Minibinder design against the methyltransferase RsmD

The target was RsmD from Alphaproteobacteria, the enzyme that methylates guanine 966 of 16S ribosomal RNA. The sequence used may represent just one domain of it.

Target sequence: MRIISGSKKGHSIFSHKDKDVRPLSDKNRETIFNILTHGKEIINTGFQIEESNVLDLFAGTGSFSFEALSRGANSATMVENNDQIINLIYKSANKLGLTDQISVLNENACSFESISDKPKFNLVYIDPPYNKNLVARSIKNILKKNLINKNSILVIEEERKSKDILIPELKIERVKELGISKFSFYKLI

Starting binder, 67 residues: PYEKVGERRRLVSRILRREGDSTLQQVHALNRLGYRLAMEGVPDAEAERVLAAALARLREEARRAAR

The site on the target combined a helical stretch from Asp83 to Asp100, neighbouring strands that included Ser103 to Leu105, and loop residues between Asn106 and Phe121. All structures and outcomes here were model predictions, and experiments might show something different.

Each step mutated the current lead, meaning the best design so far, and was compared with it. The starting binder held that role at the outset, although it could not be placed reliably on the target.

Step 1 was Y2N+R10Q, which exchanged an aromatic ring in the binder's opening loop and a positive charge in its first helix for amides. Neither old residue had a known partner. When these mutations went into the binder, predicted affinity fell. The variant's position was also uncertain, so no contact could explain the loss.

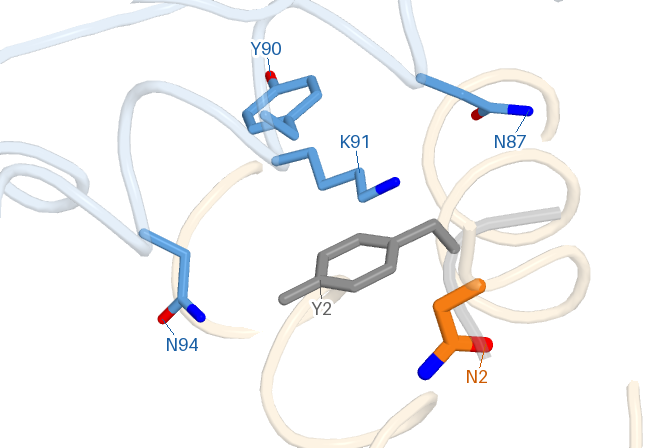
Y2N near target Asn87, Tyr90, Lys91 and Asn94, with the old side chain gray, the new one orange and target residues blue. These views use one predicted model apiece and draw its polar contacts as dashes; the description keeps to bonds found in a majority of the models.

Step 2, Y2W+S22Y, put larger aromatic side chains at binder Tyr2 and at Ser22, in the loop between the first two helices. What either had touched was unknown. With this pair, the binder was expected to bind less tightly. The extra ring surface brought no settled interface, and the two effects could not be separated.

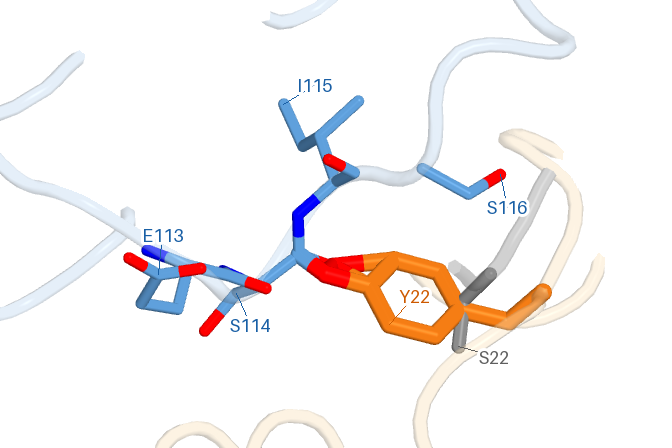
S22Y beside target residues Glu113 to Ser116.

Step 3, S13D, placed a negative charge on the binder's first helix, where Ser13 had no assigned contact. The predicted effect on binding was a probable impairment. No dependable complex emerged. Aspartate is generally unfavourable in the middle of a helix, which may have contributed.

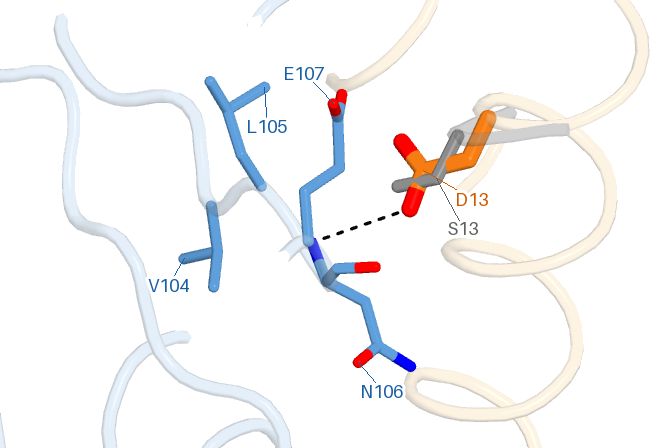
S13D beside target residues Val104 to Glu107.

Step 4, T23K, replaced binder Thr23, a loop residue with no established partner, with a long, positively charged side chain. Under this mutation, computed binding was essentially unaffected. The binder's placement remained unresolved, and the starting design stayed on as the current lead.

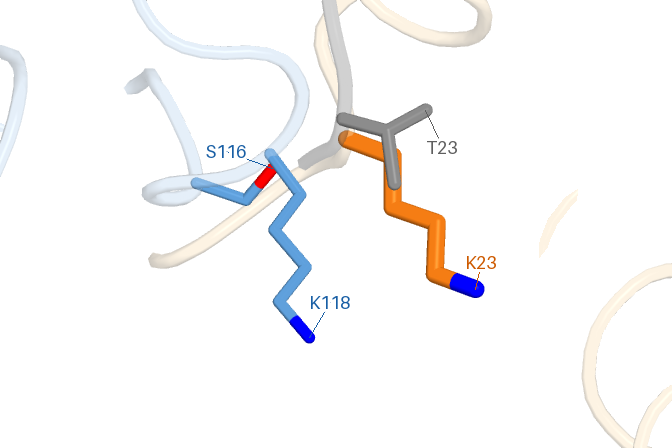
T23K with target Ser116 and Lys118.

Step 5, R17N+S22D, removed a positive charge from the binder's first helix and added a negative one to the following loop. The old residues' contacts were undetermined. In predicted binding, the advantage went to the current lead. The variant had no trustworthy position from which to read a cause.

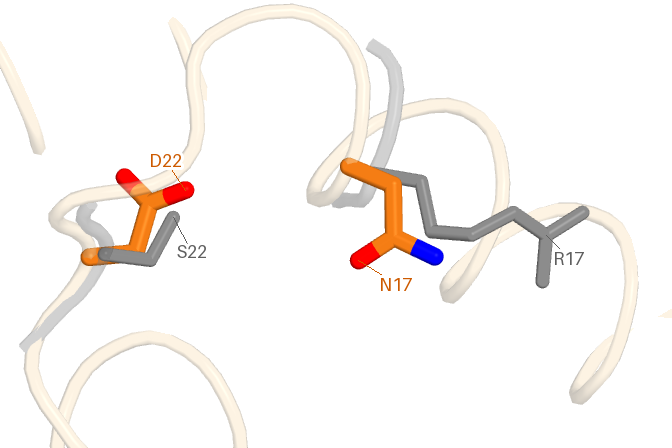
R17N+S22D, with the old binder overlaid on the new pose and no target residue near enough to draw.

Step 6, G6N+S22F, gave a side chain to binder Gly6 in the first helix and put a ring in place of Ser22, both without known partners. The variant was modelled as a compromised binder, again with no clear interface. Every replacement of Ser22 had lost ground, but each came with a second mutation, so the serine's importance remained open.

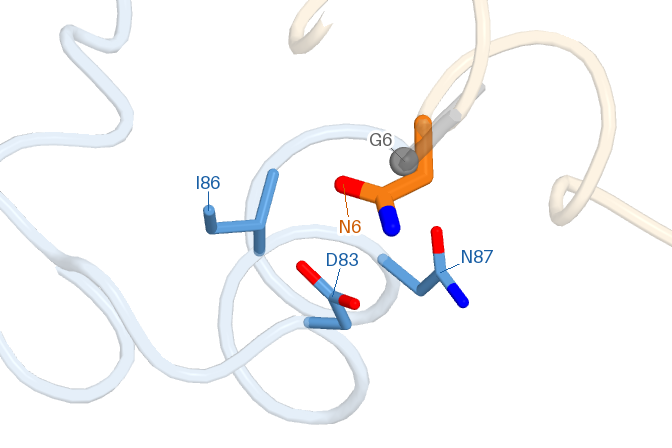
G6N with target Asp83, Ile86 and Asn87.

Step 7, V5T+L24Y, added a hydroxyl at Val5 in the binder's first helix and a phenol ring at Leu24 in its second. Neither hydrophobic residue could yet be matched to a target surface. Putting these mutations in lowered predicted affinity, and the uncertain structure offered no explanation.

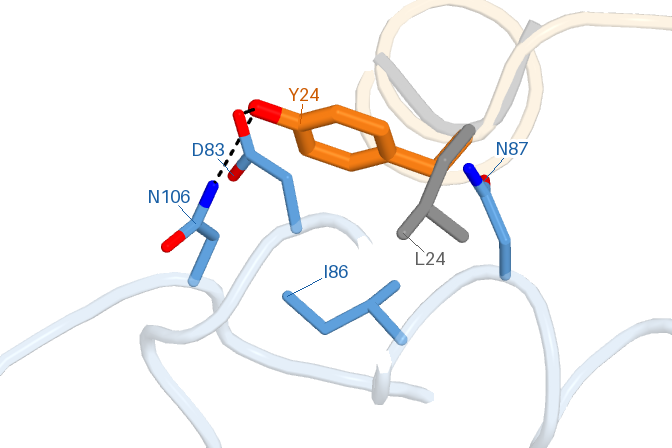
L24Y with target Asp83, Ile86, Asn87 and Asn106, the old binder overlaid on the new pose.

Step 8, L16G+L24K, replaced a leucine in each of those two binder helices, neither with an identified contact. With these mutations, the binder was expected to hold the target less tightly. It still lacked a defined position. Glycine tends to loosen helices, a possible cause that this pair did not isolate.

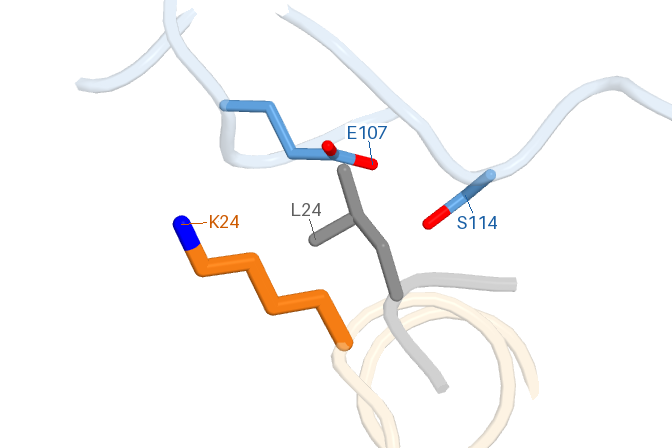
L24K with target Glu107 and Ser114, the old binder overlaid on the new pose.

Step 9, L24R+Y35F, made binder position 24 positive and removed the hydroxyl from Tyr35, further along the second helix. The partners of both were unknown. The model pointed to a probable impairment, without a reliable complex to show which change mattered.

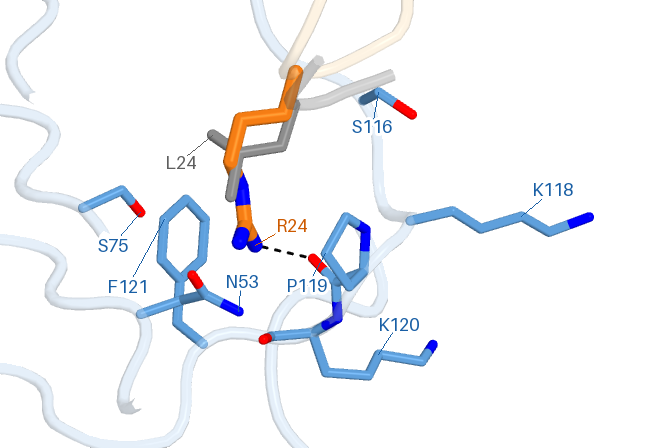
L24R with target residues including Asn53, Lys118, Pro119 and Phe121.

Step 10, S13I+R17L, made two polar positions hydrophobic, one turn apart on the binder's first helix. Neither had a contact on which to rely. Under this pair, predicted binding was worse. The added hydrophobic surface did not fix the binder in place, and the reason for the loss stayed unclear.

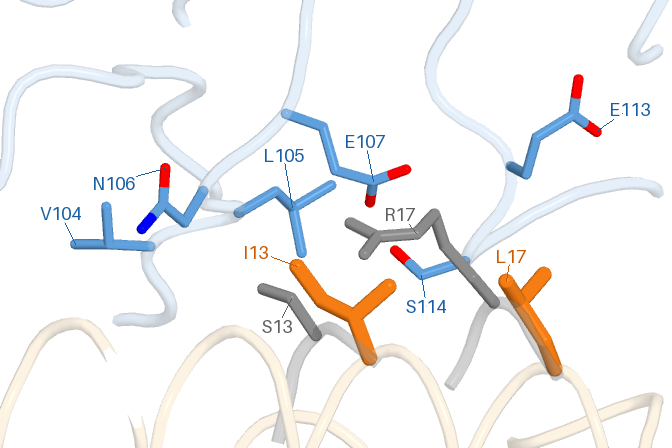
S13I+R17L with target Asn106, Glu107, Glu113 and Ser114 among the residues drawn.

Step 11, Y35I, traded the ring of binder Tyr35, still without an assigned partner, for a smaller branched side chain. The computed comparison favoured the current lead. Since this mutation came alone, it suggested that tyrosine suited the position better than isoleucine, although no contacts could say why.

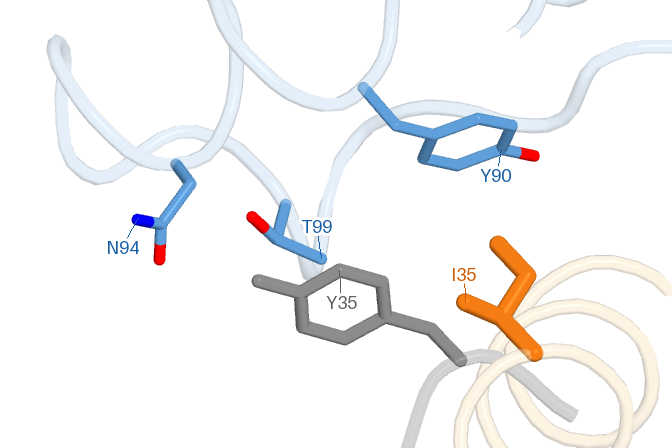
Y35I with target Tyr90, Asn94 and Thr99.

Step 12, D21P, replaced binder Asp21, an acidic residue of unknown contacts in the loop between the first two helices. The variant behaved as an improved binder in the prediction and became the current lead. It could now be placed with confidence, with Pro21 resting against target Ser116. Proline restricts the backbone, so it may have held the loop in a shape that fitted the target. Removing the negative charge may also have helped.

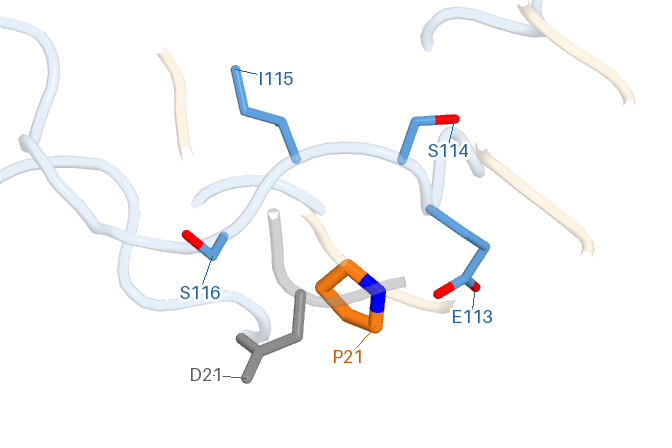
D21P beside target residues Glu113 to Ser116.

Step 13, R8M, changed binder Arg8, a first-helix residue that made no consistent contact with the target. When this mutation went in, predicted affinity fell, and it was not kept. Met8 had no lasting partner either. Elsewhere, binder Tyr2 lost its packing and Asn31 its hydrogen bond to target Tyr90, while binder Leu24 came away from target Ile115. The effect was therefore probably indirect, perhaps a small shift in how the helices sat.

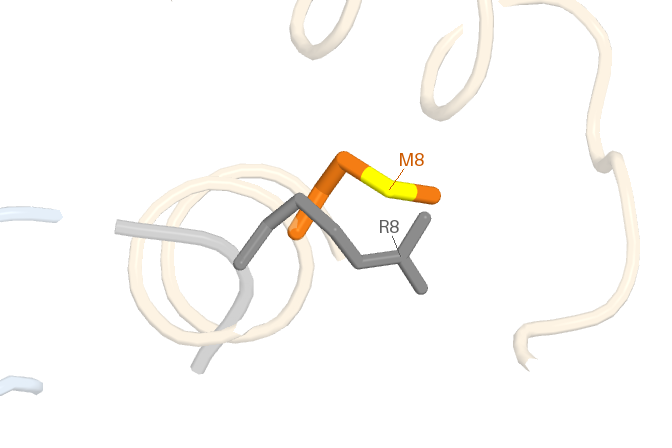
R8M, with no target residue close enough to be drawn.

Step 14, L24F, enlarged binder Leu24, which lay against target Asn53, Ile115, Pro119 and Phe121 and shared a backbone-to-backbone hydrogen bond with Lys118. With phenylalanine there, the binder was expected to bind less tightly. It also lost its well-defined position on the target. A broad, rigid ring probably fitted poorly in a space that accommodated leucine.

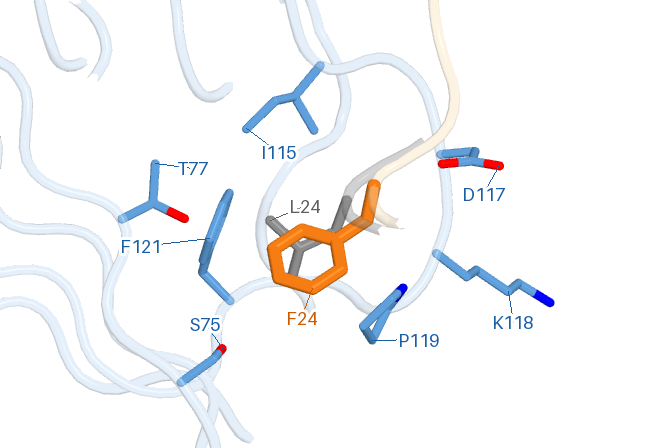
L24F with target residues including Ile115, Lys118, Pro119 and Phe121.

Step 15, R8M+R9M, replaced adjacent arginines in the binder's first helix. Arg8 had no regular partner, while Arg9 lay against target Ile86 and Tyr90. The predicted result was a large improvement, and the variant, still carrying Pro21, became the current lead. Met9 packed against the same residues, and Met8 made no persistent contact. Binder Gly6 gained a hydrogen bond from its backbone to target Asn106, Arg10 came against Asn106, and Ser13 against Glu107. Binder Tyr35 lost its hydrogen bond to target Asn94.

Since R8M alone had been unfavourable, adding R9M made the difference, at least alongside Met8. R9M was never tried by itself. Methionine probably suited the hydrophobic surface of Ile86 and Tyr90 because it offered flexible packing without a charge to be pulled out of water.

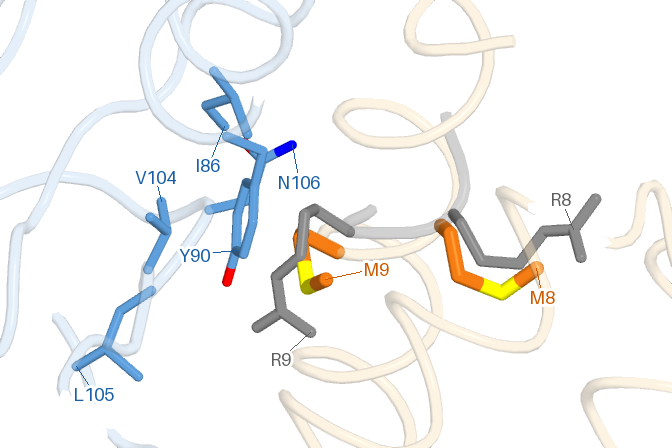
R9M from R8M+R9M, with target Ile86, Tyr90 and Val104 to Asn106.

Step 16, L24Q, put a polar side chain at binder Leu24, which still touched target Asn53, Ile115, Pro119 and Phe121 and bonded to the backbone of Lys118. Under this mutation, modelled binding was about the same, and the current lead stayed. Gln24 lost Asn53 but kept the other contacts, packed against Lys118 and added a hydrogen bond to the backbone of Pro119. That bond may have offset the lost hydrophobic character. Set beside L24F, this suggested that shape mattered more here than polarity.

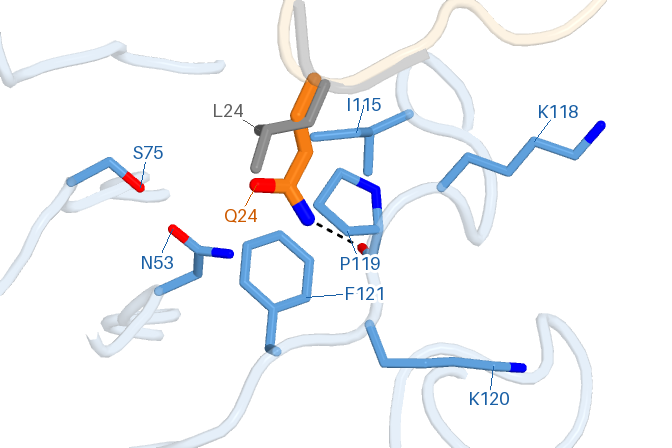
L24Q with target residues including Asn53, Ile115, Lys118, Pro119 and Phe121.

Step 17, L16M+R17S, changed the end of the binder's first helix. Leu16 touched target Ser114, while Arg17 formed a salt bridge with Glu107 and lay against Glu113. In predicted binding, the variant and the current lead roughly tied, and the pair was not adopted. Met16 and Ser17 kept the packing contacts, but the salt bridge disappeared. Binder Ser22 also lost a backbone hydrogen bond to target Ser116, and Leu24 lost its contact with Ile115 and its backbone bond to Lys118. A new hydrogen bond from binder Ser13 to Glu107 may have partly compensated.

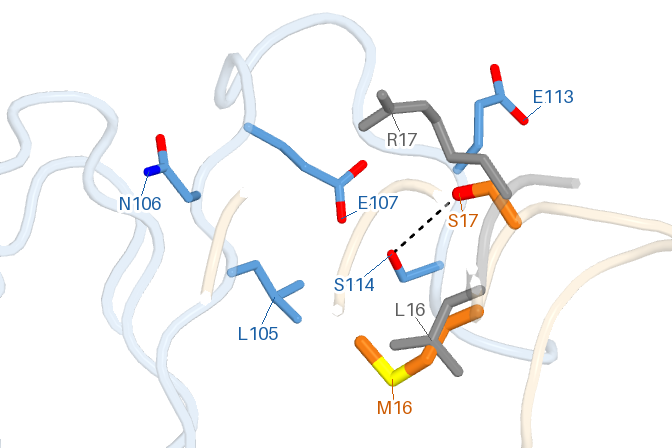
L16M+R17S with target residues including Glu107, Glu113 and Ser114.

The best design overall was the one from step 15, carrying R8M+R9M+D21P. It was predicted to bind far better than the start, with a confidently modelled interface.

Final binder: PYEKVGEMMRLVSRILRREGPSTLQQVHALNRLGYRLAMEGVPDAEAERVLAAALARLREEARRAAR

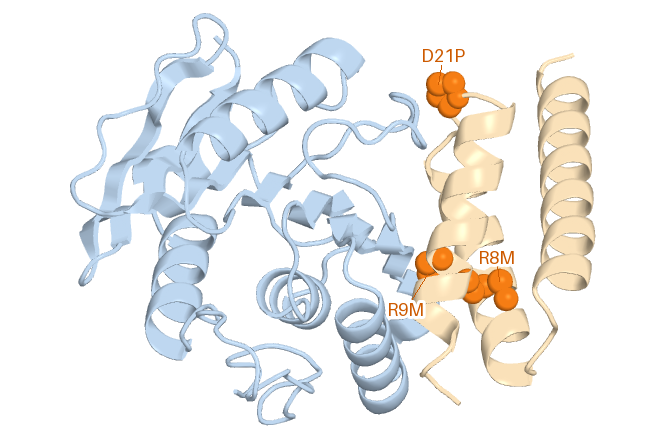
The whole final complex, with the target pale blue, the binder pale orange and side chains that differ from the start as orange spheres.

The predictions favoured a binder that covered the target's hydrophobic patches with uncharged side chains. At Ile86 and Tyr90, the clearest preference was for methionine over arginine at binder position 9, in the presence of Met8. Binder Tyr2, Val5 and Tyr35 also packed against Tyr90, and Asn31 hydrogen-bonded to it. At Ile115, Pro119 and Phe121, binder position 24 took a medium-sized side chain without a ring, either leucine or glutamine, with Val27 also covering Ile115. Between the helices, the predictions favoured proline at binder position 21, next to Ser22, whose backbone bonded to target Ser114 and Ser116.

Polar contacts completed the modelled interface, although their individual worth was largely untested. The backbone of binder Glu3, Val5 and Gly6 bonded to target Asn87. Binder Ser13 bonded to the backbone of target Asn106, His28 to Ser103, and Asn31 to the backbone of Val104. Binder Arg10 and Arg17 paired with target Asp83 and Glu107, though the latter bridge could be given up in a paired mutation at no clear predicted cost.

The predictions argued against phenylalanine at binder position 24 and against R8M without R9M. Aspartate at 13 and isoleucine at 35 were also disfavoured, on the weaker evidence of designs whose position on the target was uncertain.